Mutations in a nanobody designed against a DUF4279 domain-containing protein from Gimesia chilikensis

Target sequence: MAYFVSRADEAPLDPDRVESILSAGQSIVQWELVSTVPDLQGTCEFRSRMDQIAEVRVFTALISFEGDEDAILEFALWFQSQYDLPLVFGHPAAPAEIELTSIQTVEDLQSAMEDEWG

Starting nanobody, numbered sequentially along the chain: QVQLVESGGGLVQAGGSLRLSCAASGFTVSSYFMRWYRQAPGKEREWVAAIVPLDGITYYADSVKGRFTISRDNAKNTVYLQMNSLKPEDTAVYYCNVPGKRKDNVRKPYWGQGTQVTVSA

Computed backbone of the complex, before any changes:
Amino acid sequence: MAYFVSRADEAPLDPDRVESILSAGQSIVQWELVSTVPDLQGTCEFRSRMDQIAEVRVFTALISFEGDEDAILEFALWFQSQYDLPLVFGHPAAPAEIELTSIQTVEDLQSAMEDEWG
Amino acid sequence: QVQLVESGGGLVQAGGSLRLSCAASGFTVSSYFMRWYRQAPGKEREWVAAIVPLDGITYYADSVKGRFTISRDNAKNTVYLQMNSLKPEDTAVYYCNVPGKRKDNVRKPYWGQGTQVTVSA
């Protein structure tokens, strides 16, 4: 169950921009740069408003997640608000990806997932 | 314009192997999330495997994990599915897929025409 966030234009994530966002995020716990795994840039935990945890792994082309689904969705919307270029939310098994720029709430993202992924 | 052409299917005995190919044109396979799906007669199309743009991280459905390997050859603009230890329940038409681009919160996917794999007991 590896949900992901990536750029809508399929370009790589800007590593300096990601670093800036994740190192400063109030809900981000223990951002760590990683140099020992190819393509893995860093890891952290995201703590949702309801104290649920998403494990966050940042790669060259995407951010992948493990953990609580609601926390993952909350992270995705928060990260879109910080990155300022269009991002998409996806799953390896889903044939369509959801553009985050027009989604405001976790509930709206859940509805979009239900409508498109079924 | 985007085209995906699957090939490499055929008839094989259980325990055998096949390698499927997905030749792409109109885009660069390494820049997109590339996926394999399959559809058995009378069943819904199901996801099999995916390979991440650039990084090349791979994901698999539980039913094929350890037996199938997705890969790509950027020089040939082609994605592969190596299928080992085949079982009769792997019998299906196999499709490759790339997500399309839309500005309406959804990307419409593009599909190939498929290649038939038949695994006899």
């Amino acid at each position: 169950m590896a949900y992901f966030v990536s750029r809508a234009d399929e370009a790589p994530l800007d590593p300096d921009r990601v670093e800036s966002i994740l190192s400063a995020g109030q809900s981000i716990v223990q951002w760590e740069l990683v140099s020992t795994v190819p393509d893995l840039q860093g890891t952290c935990e995201f703590r949702s408003r309801m104290d649920q945890i998403a494990e966050v792994r940042v790669f060259t082309a995407l951010i992948s997640f493990e953990g609580d689904e609601d926390a993952i969705l909350e992270f995705a919307l928060w990260f879109q608000s910080q990155y300022d270029l269009p991002l998409v939310f996806g799953h390896p098994a889903a044939p369509a990806e959801i553009e985050l720029t027009s989604i405001q709430t976790v509930e709206d993202l859940q509805s979009a997932m239900e409508d498109e992924w079924g | 314009q985007v085209q995906l052409v699957e090939s490499g299917g055929g008839l094989v005995q259980a325990g055998g192997s096949l390698r499927l190919s997905c030749a792409a044109s109109g885009f660069t396979v390494s820049s997109y999330f590339m996926r394999w799906y399959r559809q058995a007669p009378g069943k819904e199309r199901e996801w099999v495997a995916a390979i991440v743009p650039l990084d090349g991280i791979t994901y698999y459905a539980d039913s094929v994990k350890g037996r199938f390997t997705i890969s790509r050859d950027n020089a040939k603009n082609t994605v592969y599915l190596q299928m080992n230890s085949l079982k009769p329940e792997d019998t299906a038409v196999y499709y490759c897929n790339v997500p399309g681009k839309r500005k309406d919160n959804v990307r419409k996917p593009y599909w190939g025409q498929g290649t038939q794999v038949t695994v006899s007991a």

All structures and binding effects described here are computed predictions, and none comes from an experiment.

Mutant 1. Asp55Ser shortens a CDR2 residue of the starting nanobody, which is the first baseline. Asp55 hydrogen-bonds to target Thr60 and to the backbone of Thr60 and Ala61, while lying against the like-charged target Asp39. The mutant is predicted to bind worse, and its position on the target is uncertain. Serine removes the charge repulsion, but probably cannot reproduce the carboxylate's hydrogen bonds.

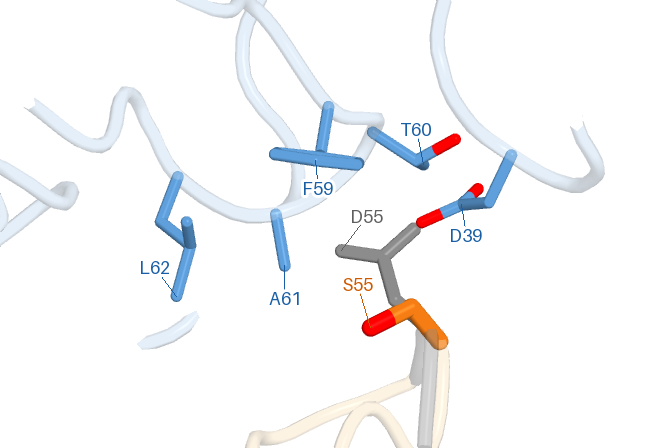
Asp55Ser near target Asp39, Thr60 and Ala61, with the old side chain in gray, the new one in orange and target residues in blue. These views use one predicted model apiece and draw its polar contacts as dashes; the text counts only contacts that most of the models share.

Mutant 2. Ala50Tyr in CDR2 is combined with Asp104Glu in CDR3. Ala50 rests against target Pro92, whereas Asp104 has no lasting contact with the target. Predicted affinity is lower, and no reliable binding arrangement emerges. A tyrosine ring may be too large for the space beside Pro92, although the effects of the two mutations cannot be separated.

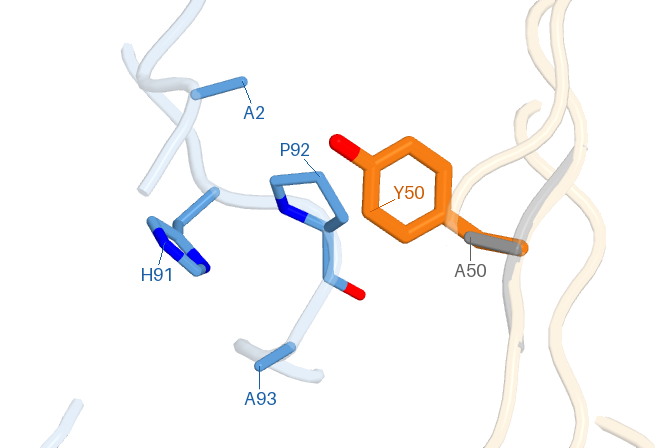
Ala50Tyr, overlaid on the baseline pose, with target His91, Pro92 and Ala93.

Mutant 3. Val106Leu and Pro109His both alter CDR3. Val106 makes no consistent target contact, and Pro109 lies against target Pro95. The calculation disfavors the pair and cannot place the mutant with confidence. Histidine gives up the nonpolar ring and backbone restraint of proline, which could weaken the fit at Pro95, but Leu106 may also contribute.

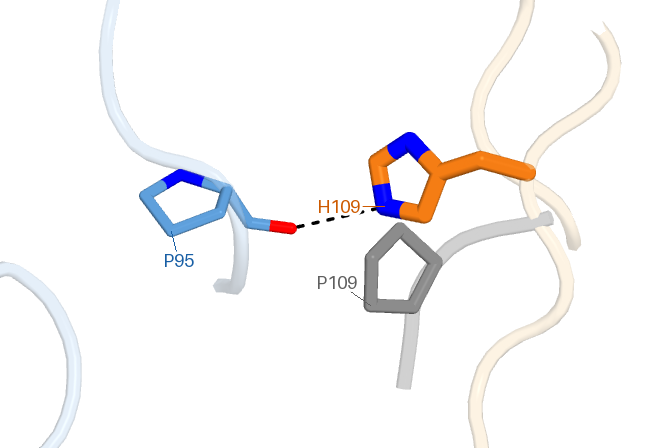
Pro109His beside target Pro95.

Mutant 4. Phe33Glu puts an acid in place of a CDR1 aromatic ring that touches target Phe4 and Pro92. This mutant ranks worse, with no dependable model of its contacts. A carboxylate is likely a poor partner for these nonpolar residues, and it brings negative charge near target Glu97.

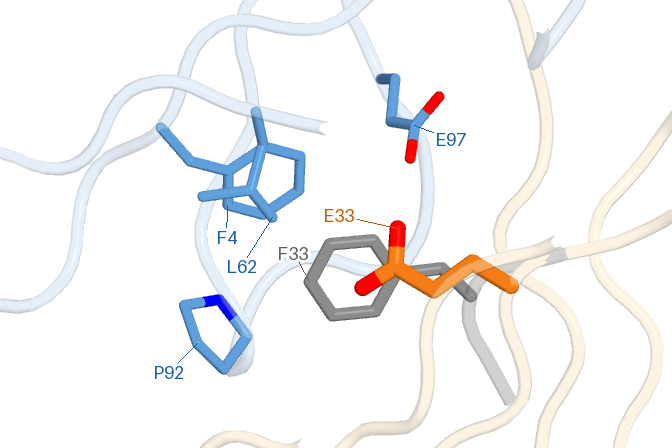
Phe33Glu with target Phe4, Leu62, Pro92 and Glu97.

Mutant 5. Arg102Lys exchanges one basic side chain for another in CDR3, where Arg102 only grazes target Glu99. Predicted affinity is essentially unchanged, so the baseline stays. Lys102 has the same marginal contact, consistent with a peripheral site that accepts either residue. Elsewhere, nanobody Arg107 loses its salt bridges to target Glu10 and Glu97 at no evident net cost.

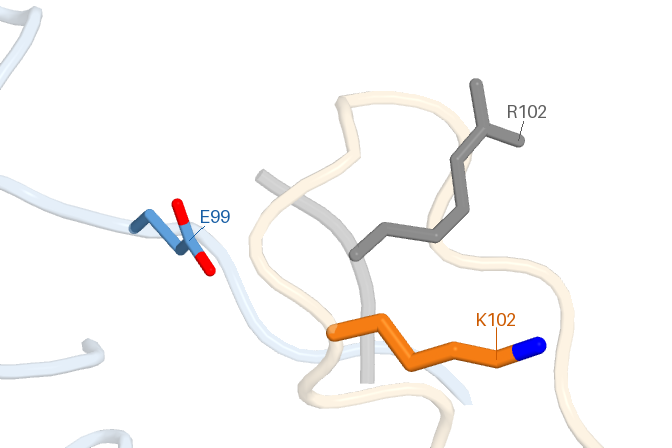
Arg102Lys near target Glu99.

Mutant 6. Asp55Phe substitutes an aromatic ring for the CDR2 acid that hydrogen-bonds to the target loop at Thr60 and Ala61. The mutant is predicted to bind worse and has no well-defined pose. Phenylalanine offers more nonpolar surface, but its side chain cannot form those hydrogen bonds, which again appear to outweigh the repulsion from target Asp39.

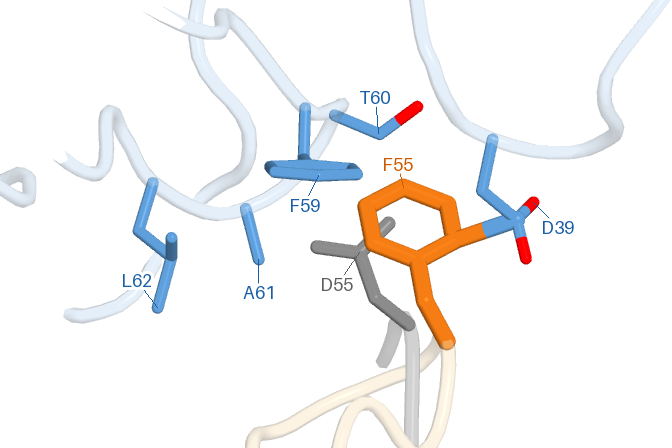
Asp55Phe with target Asp39, Phe59, Thr60 and Ala61.

Mutant 7. Asp104Ser and Arg107Gly remove opposite charges from CDR3. Asp104 has no regular target partner, while Arg107 hydrogen-bonds to the backbone of target Ala8 and forms salt bridges with Glu10 and Glu97. The combination is disfavored by the calculation, and its placement is unreliable. Glycine removes positive charge facing an acidic surface and may loosen the loop. Mutant 5 loses the same salt bridges without penalty, however, so they are not a sufficient explanation, and Ser104 may share the responsibility.

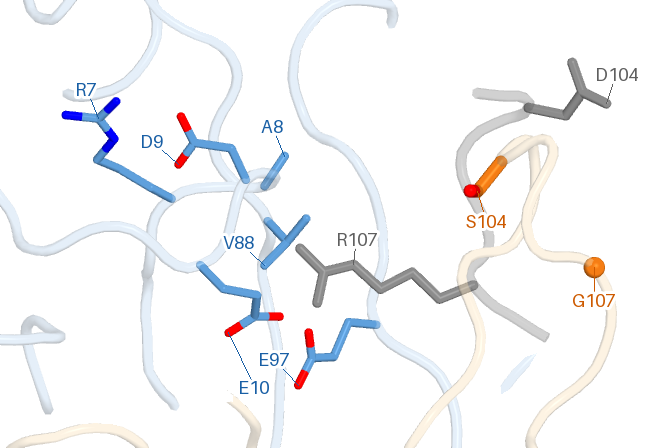
Arg107Gly and Asp104Ser, overlaid on the baseline pose, with target Ala8, Glu10 and Glu97.

Mutant 8. Asp55Pro in CDR2 is paired with Val106Thr in CDR3. Asp55 is hydrogen-bonded to target Thr60 and Ala61, and Val106 has no stable partner on the target. Predicted affinity falls below the baseline, and the binding geometry is unresolved. Proline lacks the carboxylate and may distort CDR2, which fits the other replacements of Asp55, although the effect of Thr106 is unknown.

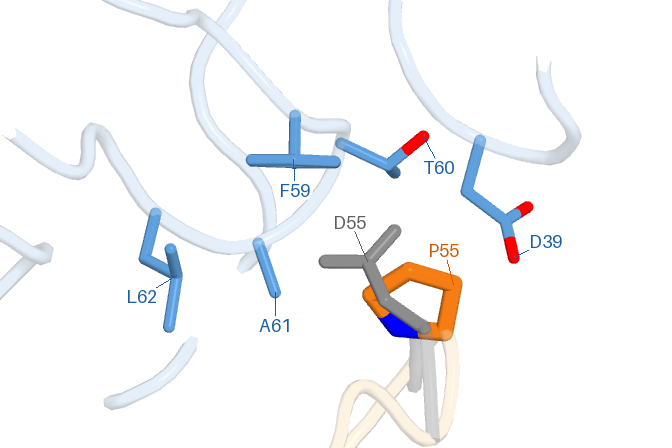
Asp55Pro near target Asp39, Thr60 and Ala61.

Mutant 9. Phe33Leu and Asp55Ser change the CDR1 contact with target Phe4 and Pro92 together with the CDR2 contact with target Thr60 and Ala61. The double mutant ranks worse, and its contacts cannot be assigned reliably. Since Asp55Ser is already disfavored on its own, the result says little about leucine at position 33.

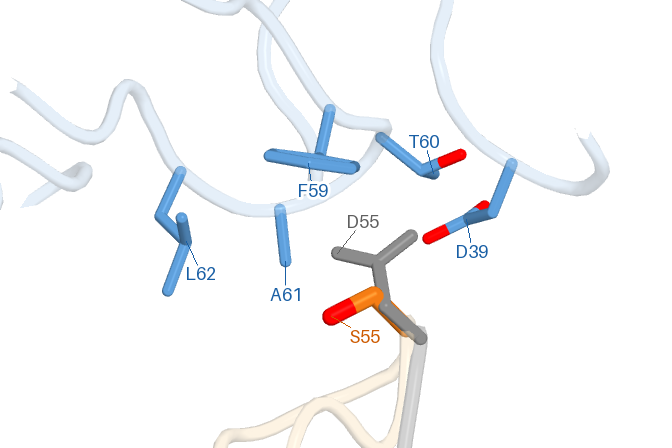
Asp55Ser with target Asp39, Phe59, Thr60, Ala61 and Leu62.

Mutant 10. Asp104Gly removes a CDR3 side chain that has no persistent contact with the target. The mutant is predicted to bind worse, and the model does not settle on a trustworthy complex. Direct contacts do not explain this. One possibility is that Asp104 helps to hold the shape of CDR3, which would also fit the earlier mutants carrying glutamate or serine here.

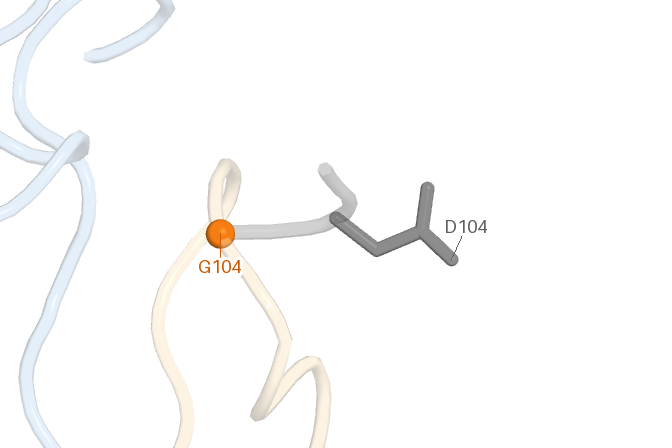
Asp104Gly, overlaid on the baseline pose, with no target residue close enough to be drawn.

Mutant 11. Asp55Tyr introduces a large ring bearing a hydroxyl where the CDR2 aspartate meets target Asp39, Thr60 and Ala61. The calculation disfavors it and leaves its orientation in doubt. Tyrosine can form hydrogen bonds, but its hydroxyl lies much farther from the backbone. Taken with serine, phenylalanine and proline, this suggests that the site needs both the length and the acceptor geometry of aspartate.

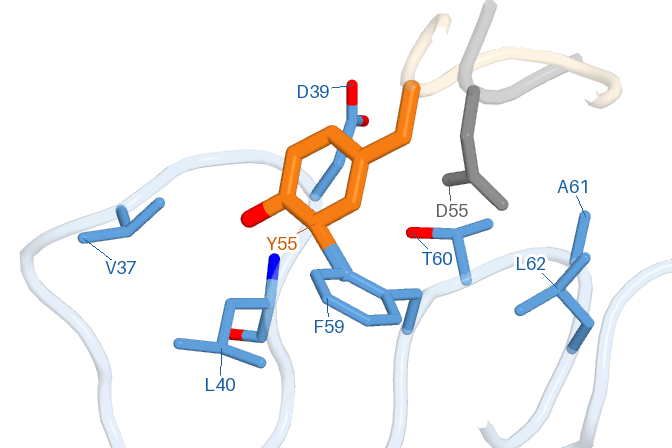
Asp55Tyr with target Val37, Asp39, Leu40, Thr60 and Ala61.

Mutant 12. Ser31His and Phe33Leu both lie in CDR1. Ser31 brushes target Glu10, and Phe33 sits against target Phe4 and Pro92. Predicted affinity is lower, with no convincing bound arrangement. Leucine may fit the nonpolar patch less well than phenylalanine, or histidine may be poorly accommodated near Glu10. Neither mutation is tested alone.

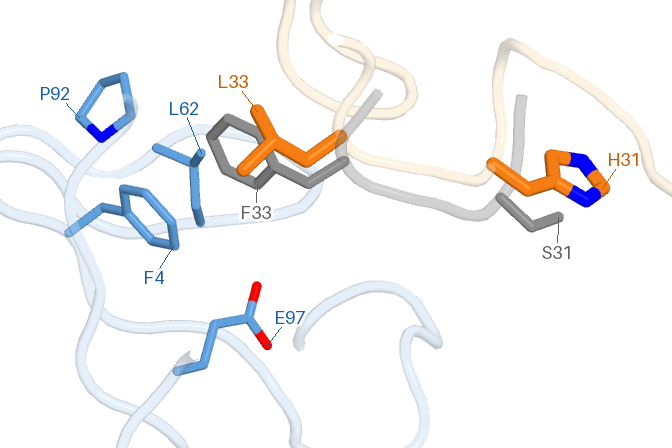
Phe33Leu and Ser31His, with target Phe4, Leu62, Pro92 and Glu97.

Mutant 13. Arg35Thr in CDR1 accompanies Leu54Tyr in CDR2. Arg35 hydrogen-bonds to the backbone of target Pro92 and Ala94 and forms a salt bridge with Glu97, while Leu54 touches target Pro12 and Ala61. This mutant ranks worse and cannot be positioned reliably. Threonine is probably too short to reach the backbone groups that arginine binds, though crowding by Tyr54 could also matter.

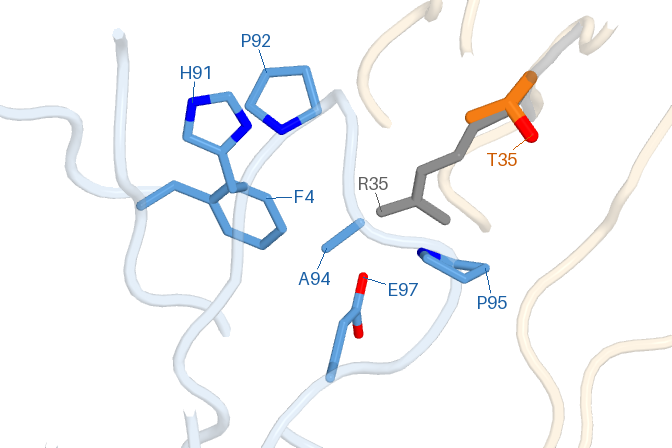
Arg35Thr, overlaid on the baseline pose, with target Pro92, Ala94 and Glu97.

Mutant 14. Arg35Tyr alone replaces the CDR1 arginine that engages target Glu97 and the backbone of Pro92 and Ala94. The mutant is predicted to bind worse, and its interface is poorly defined. Tyrosine has length, but lacks the charge and the spread of hydrogen-bond donors of a guanidinium group. Both replacements at this position are consistent with a need for arginine's hold on the target loop.

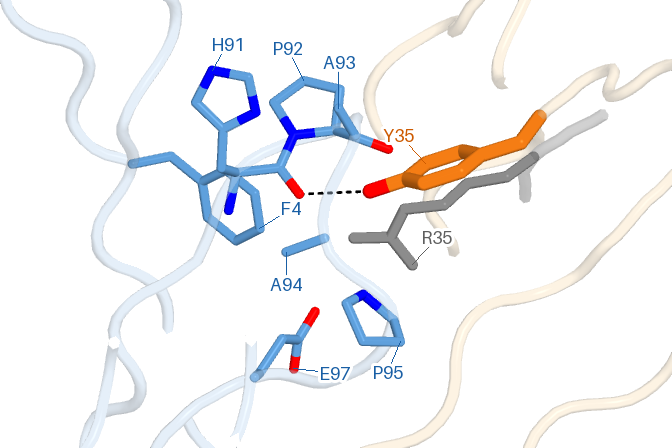
Arg35Tyr with target His91, Pro92, Ala94 and Glu97.

Mutant 15. Ser31Leu and Tyr32Arg change adjacent CDR1 residues facing target Glu10, which Ser31 skims and Tyr32 lies against. Predicted affinity is far higher, and this mutant becomes the baseline. Arg32 keeps the close contact with Glu10 and adds a salt bridge to it, while Leu31 touches it only lightly. Nanobody Lys108 gains a salt bridge to target Glu116, and Arg35 and Arg107 lose theirs to target Glu97. Charge pairing at Glu10 is a plausible source of the gain, but the two mutations are not tested separately.

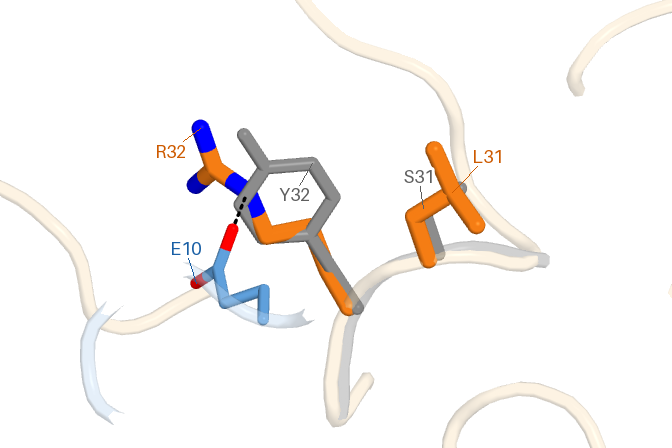
Tyr32Arg and Ser31Leu beside target Glu10.

Mutant 16. Phe33Val in CDR1 and Arg102Lys in CDR3 are added to the baseline carrying Leu31 and Arg32. Phe33 contacts target Phe4 and Pro92, and Arg102 makes glancing contact with target Ala8 and Glu99. The calculation favors the mutant, and both mutations are carried forward. Val33 retains Phe4 but no longer reaches Pro92, Lys102 has no lasting partner, and nanobody Arg107 loses contact with target Glu97. These losses do not explain the improvement. A compact nonpolar residue at position 33 may let its neighbors settle more closely. Arg102Lys is neutral in mutant 5, but the baseline has since changed, so valine cannot be given sole credit.

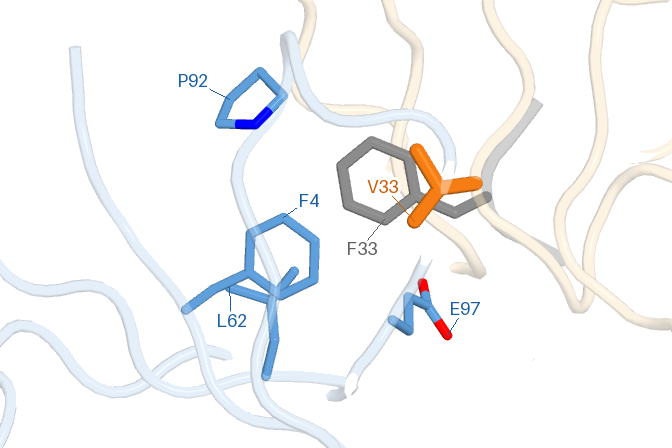
Phe33Val with target Phe4, Leu62, Pro92 and Glu97.

Mutant 17. Tyr59Val shrinks a CDR2 residue that lies against target Met1 and Pro92. The mutant ranks about level with the baseline, and Tyr59 is retained. Val59 keeps the contact with Pro92 and gives up Met1. This suggests that the Met1 contact adds little and that a smaller nonpolar side chain can cover this side of the proline.

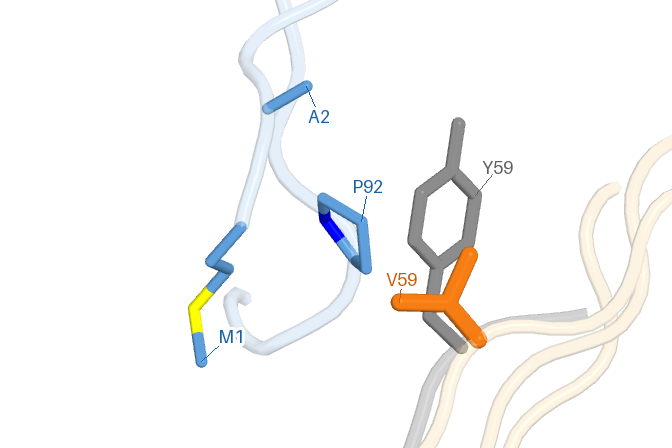
Tyr59Val with target Met1, Ala2 and Pro92.

Mutant 18. Val52Thr replaces a methyl group with a hydroxyl in a CDR2 residue that touches target Leu62. The mutant is predicted to bind better and becomes the baseline. Thr52, similar in shape to valine, preserves the Leu62 contact and makes no new one, so the contacts do not account for the gain. The hydroxyl may suit a partly exposed site or help to steady CDR2.

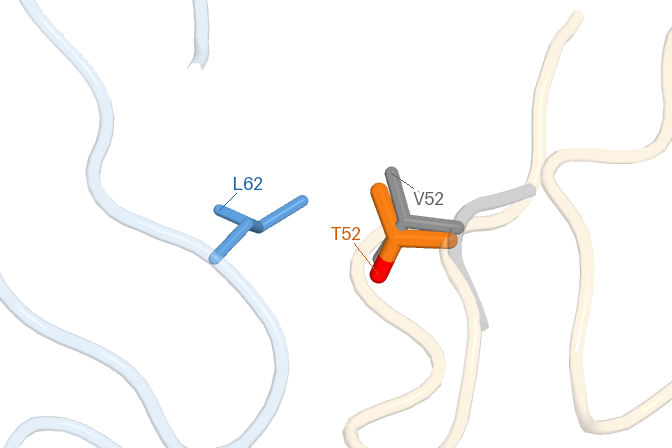
Val52Thr beside target Leu62.

Mutant 19. Arg107Lys keeps the positive charge of a CDR3 residue that, in the current baseline, no longer has a consistent target contact. Predicted affinity is higher, and the mutation is kept. Lys107 also lacks a steady partner, but nanobody Pro109 now contacts target Ala96. The benefit is probably indirect: unlike glycine, lysine preserves the charge, and its slimmer end may allow CDR3 to lie closer to the target.

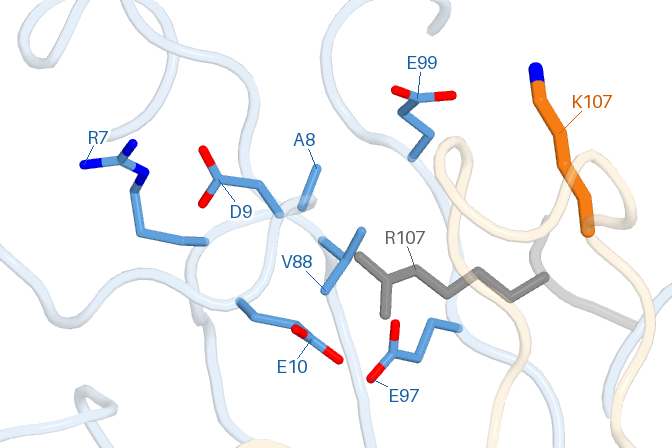
Arg107Lys with target Ala8, Glu10, Glu97 and Glu99.

Mutant 19 is the best design overall. It carries Ser31Leu, Tyr32Arg, Phe33Val, Val52Thr, Arg102Lys and Arg107Lys, is predicted to bind far better than the starting nanobody, and has a confidently modelled interface.

Final sequence: QVQLVESGGGLVQAGGSLRLSCAASGFTVSLRVMRWYRQAPGKEREWVAAITPLDGITYYADSVKGRFTISRDNAKNTVYLQMNSLKPEDTAVYYCNVPGKKKDNVKKPYWGQGTQVTVSA

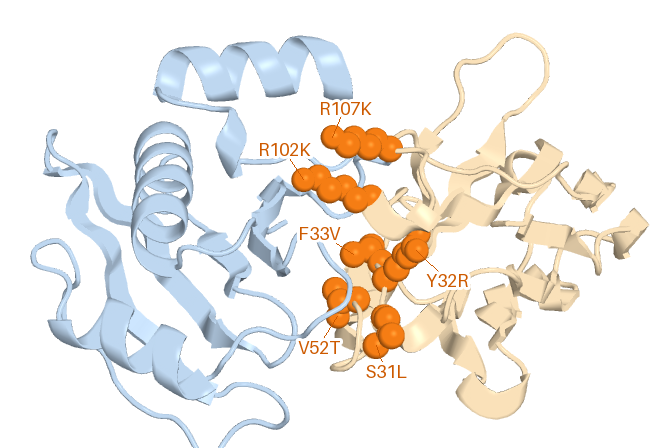
The final complex, with the target in pale blue, the nanobody in pale orange and side chains that differ from the start as orange spheres.

The predictions favor a binder that grips exposed backbone in two target loops. Nanobody Arg35 hydrogen-bonds to the backbone of target His91, Pro92 and Ala94, supported by framework Trp47 at Pro92 and Tyr37 at Ala93. Nanobody Asp55 binds target Thr60 and Ala61, and is preferred to every replacement tried despite its closeness to target Asp39.

Nonpolar contacts surround these anchors. Nanobody Trp47, Ala50 and Tyr59 cover target Pro92, while Tyr37, Pro109 and Trp111 cover target Pro95. In CDR2, Leu54 meets target Pro12 and Ala61, and Ile57 meets the strand residue Phe59. Large side chains are not always needed: the best design has valine at position 33 against target Phe4 and threonine at 52 against target Leu62, and valine is tolerated at 59.

Along the target's acidic surface, the predictions favor positive charge. In the final model, nanobody Arg32 and Lys103 pair with target Glu10, Lys101 with Glu97 and Lys102 with Glu99, and lysine is preferred to arginine at 107 even without a direct partner. The calculations argue against replacing Arg35 or Asp55, placing an acid at 33, or placing glycine at 104. Tyrosine at 50 or 54, histidine at 31 or 109, leucine at 33 and glycine at 107 also call for caution, although each is disfavored only in combination with another mutation.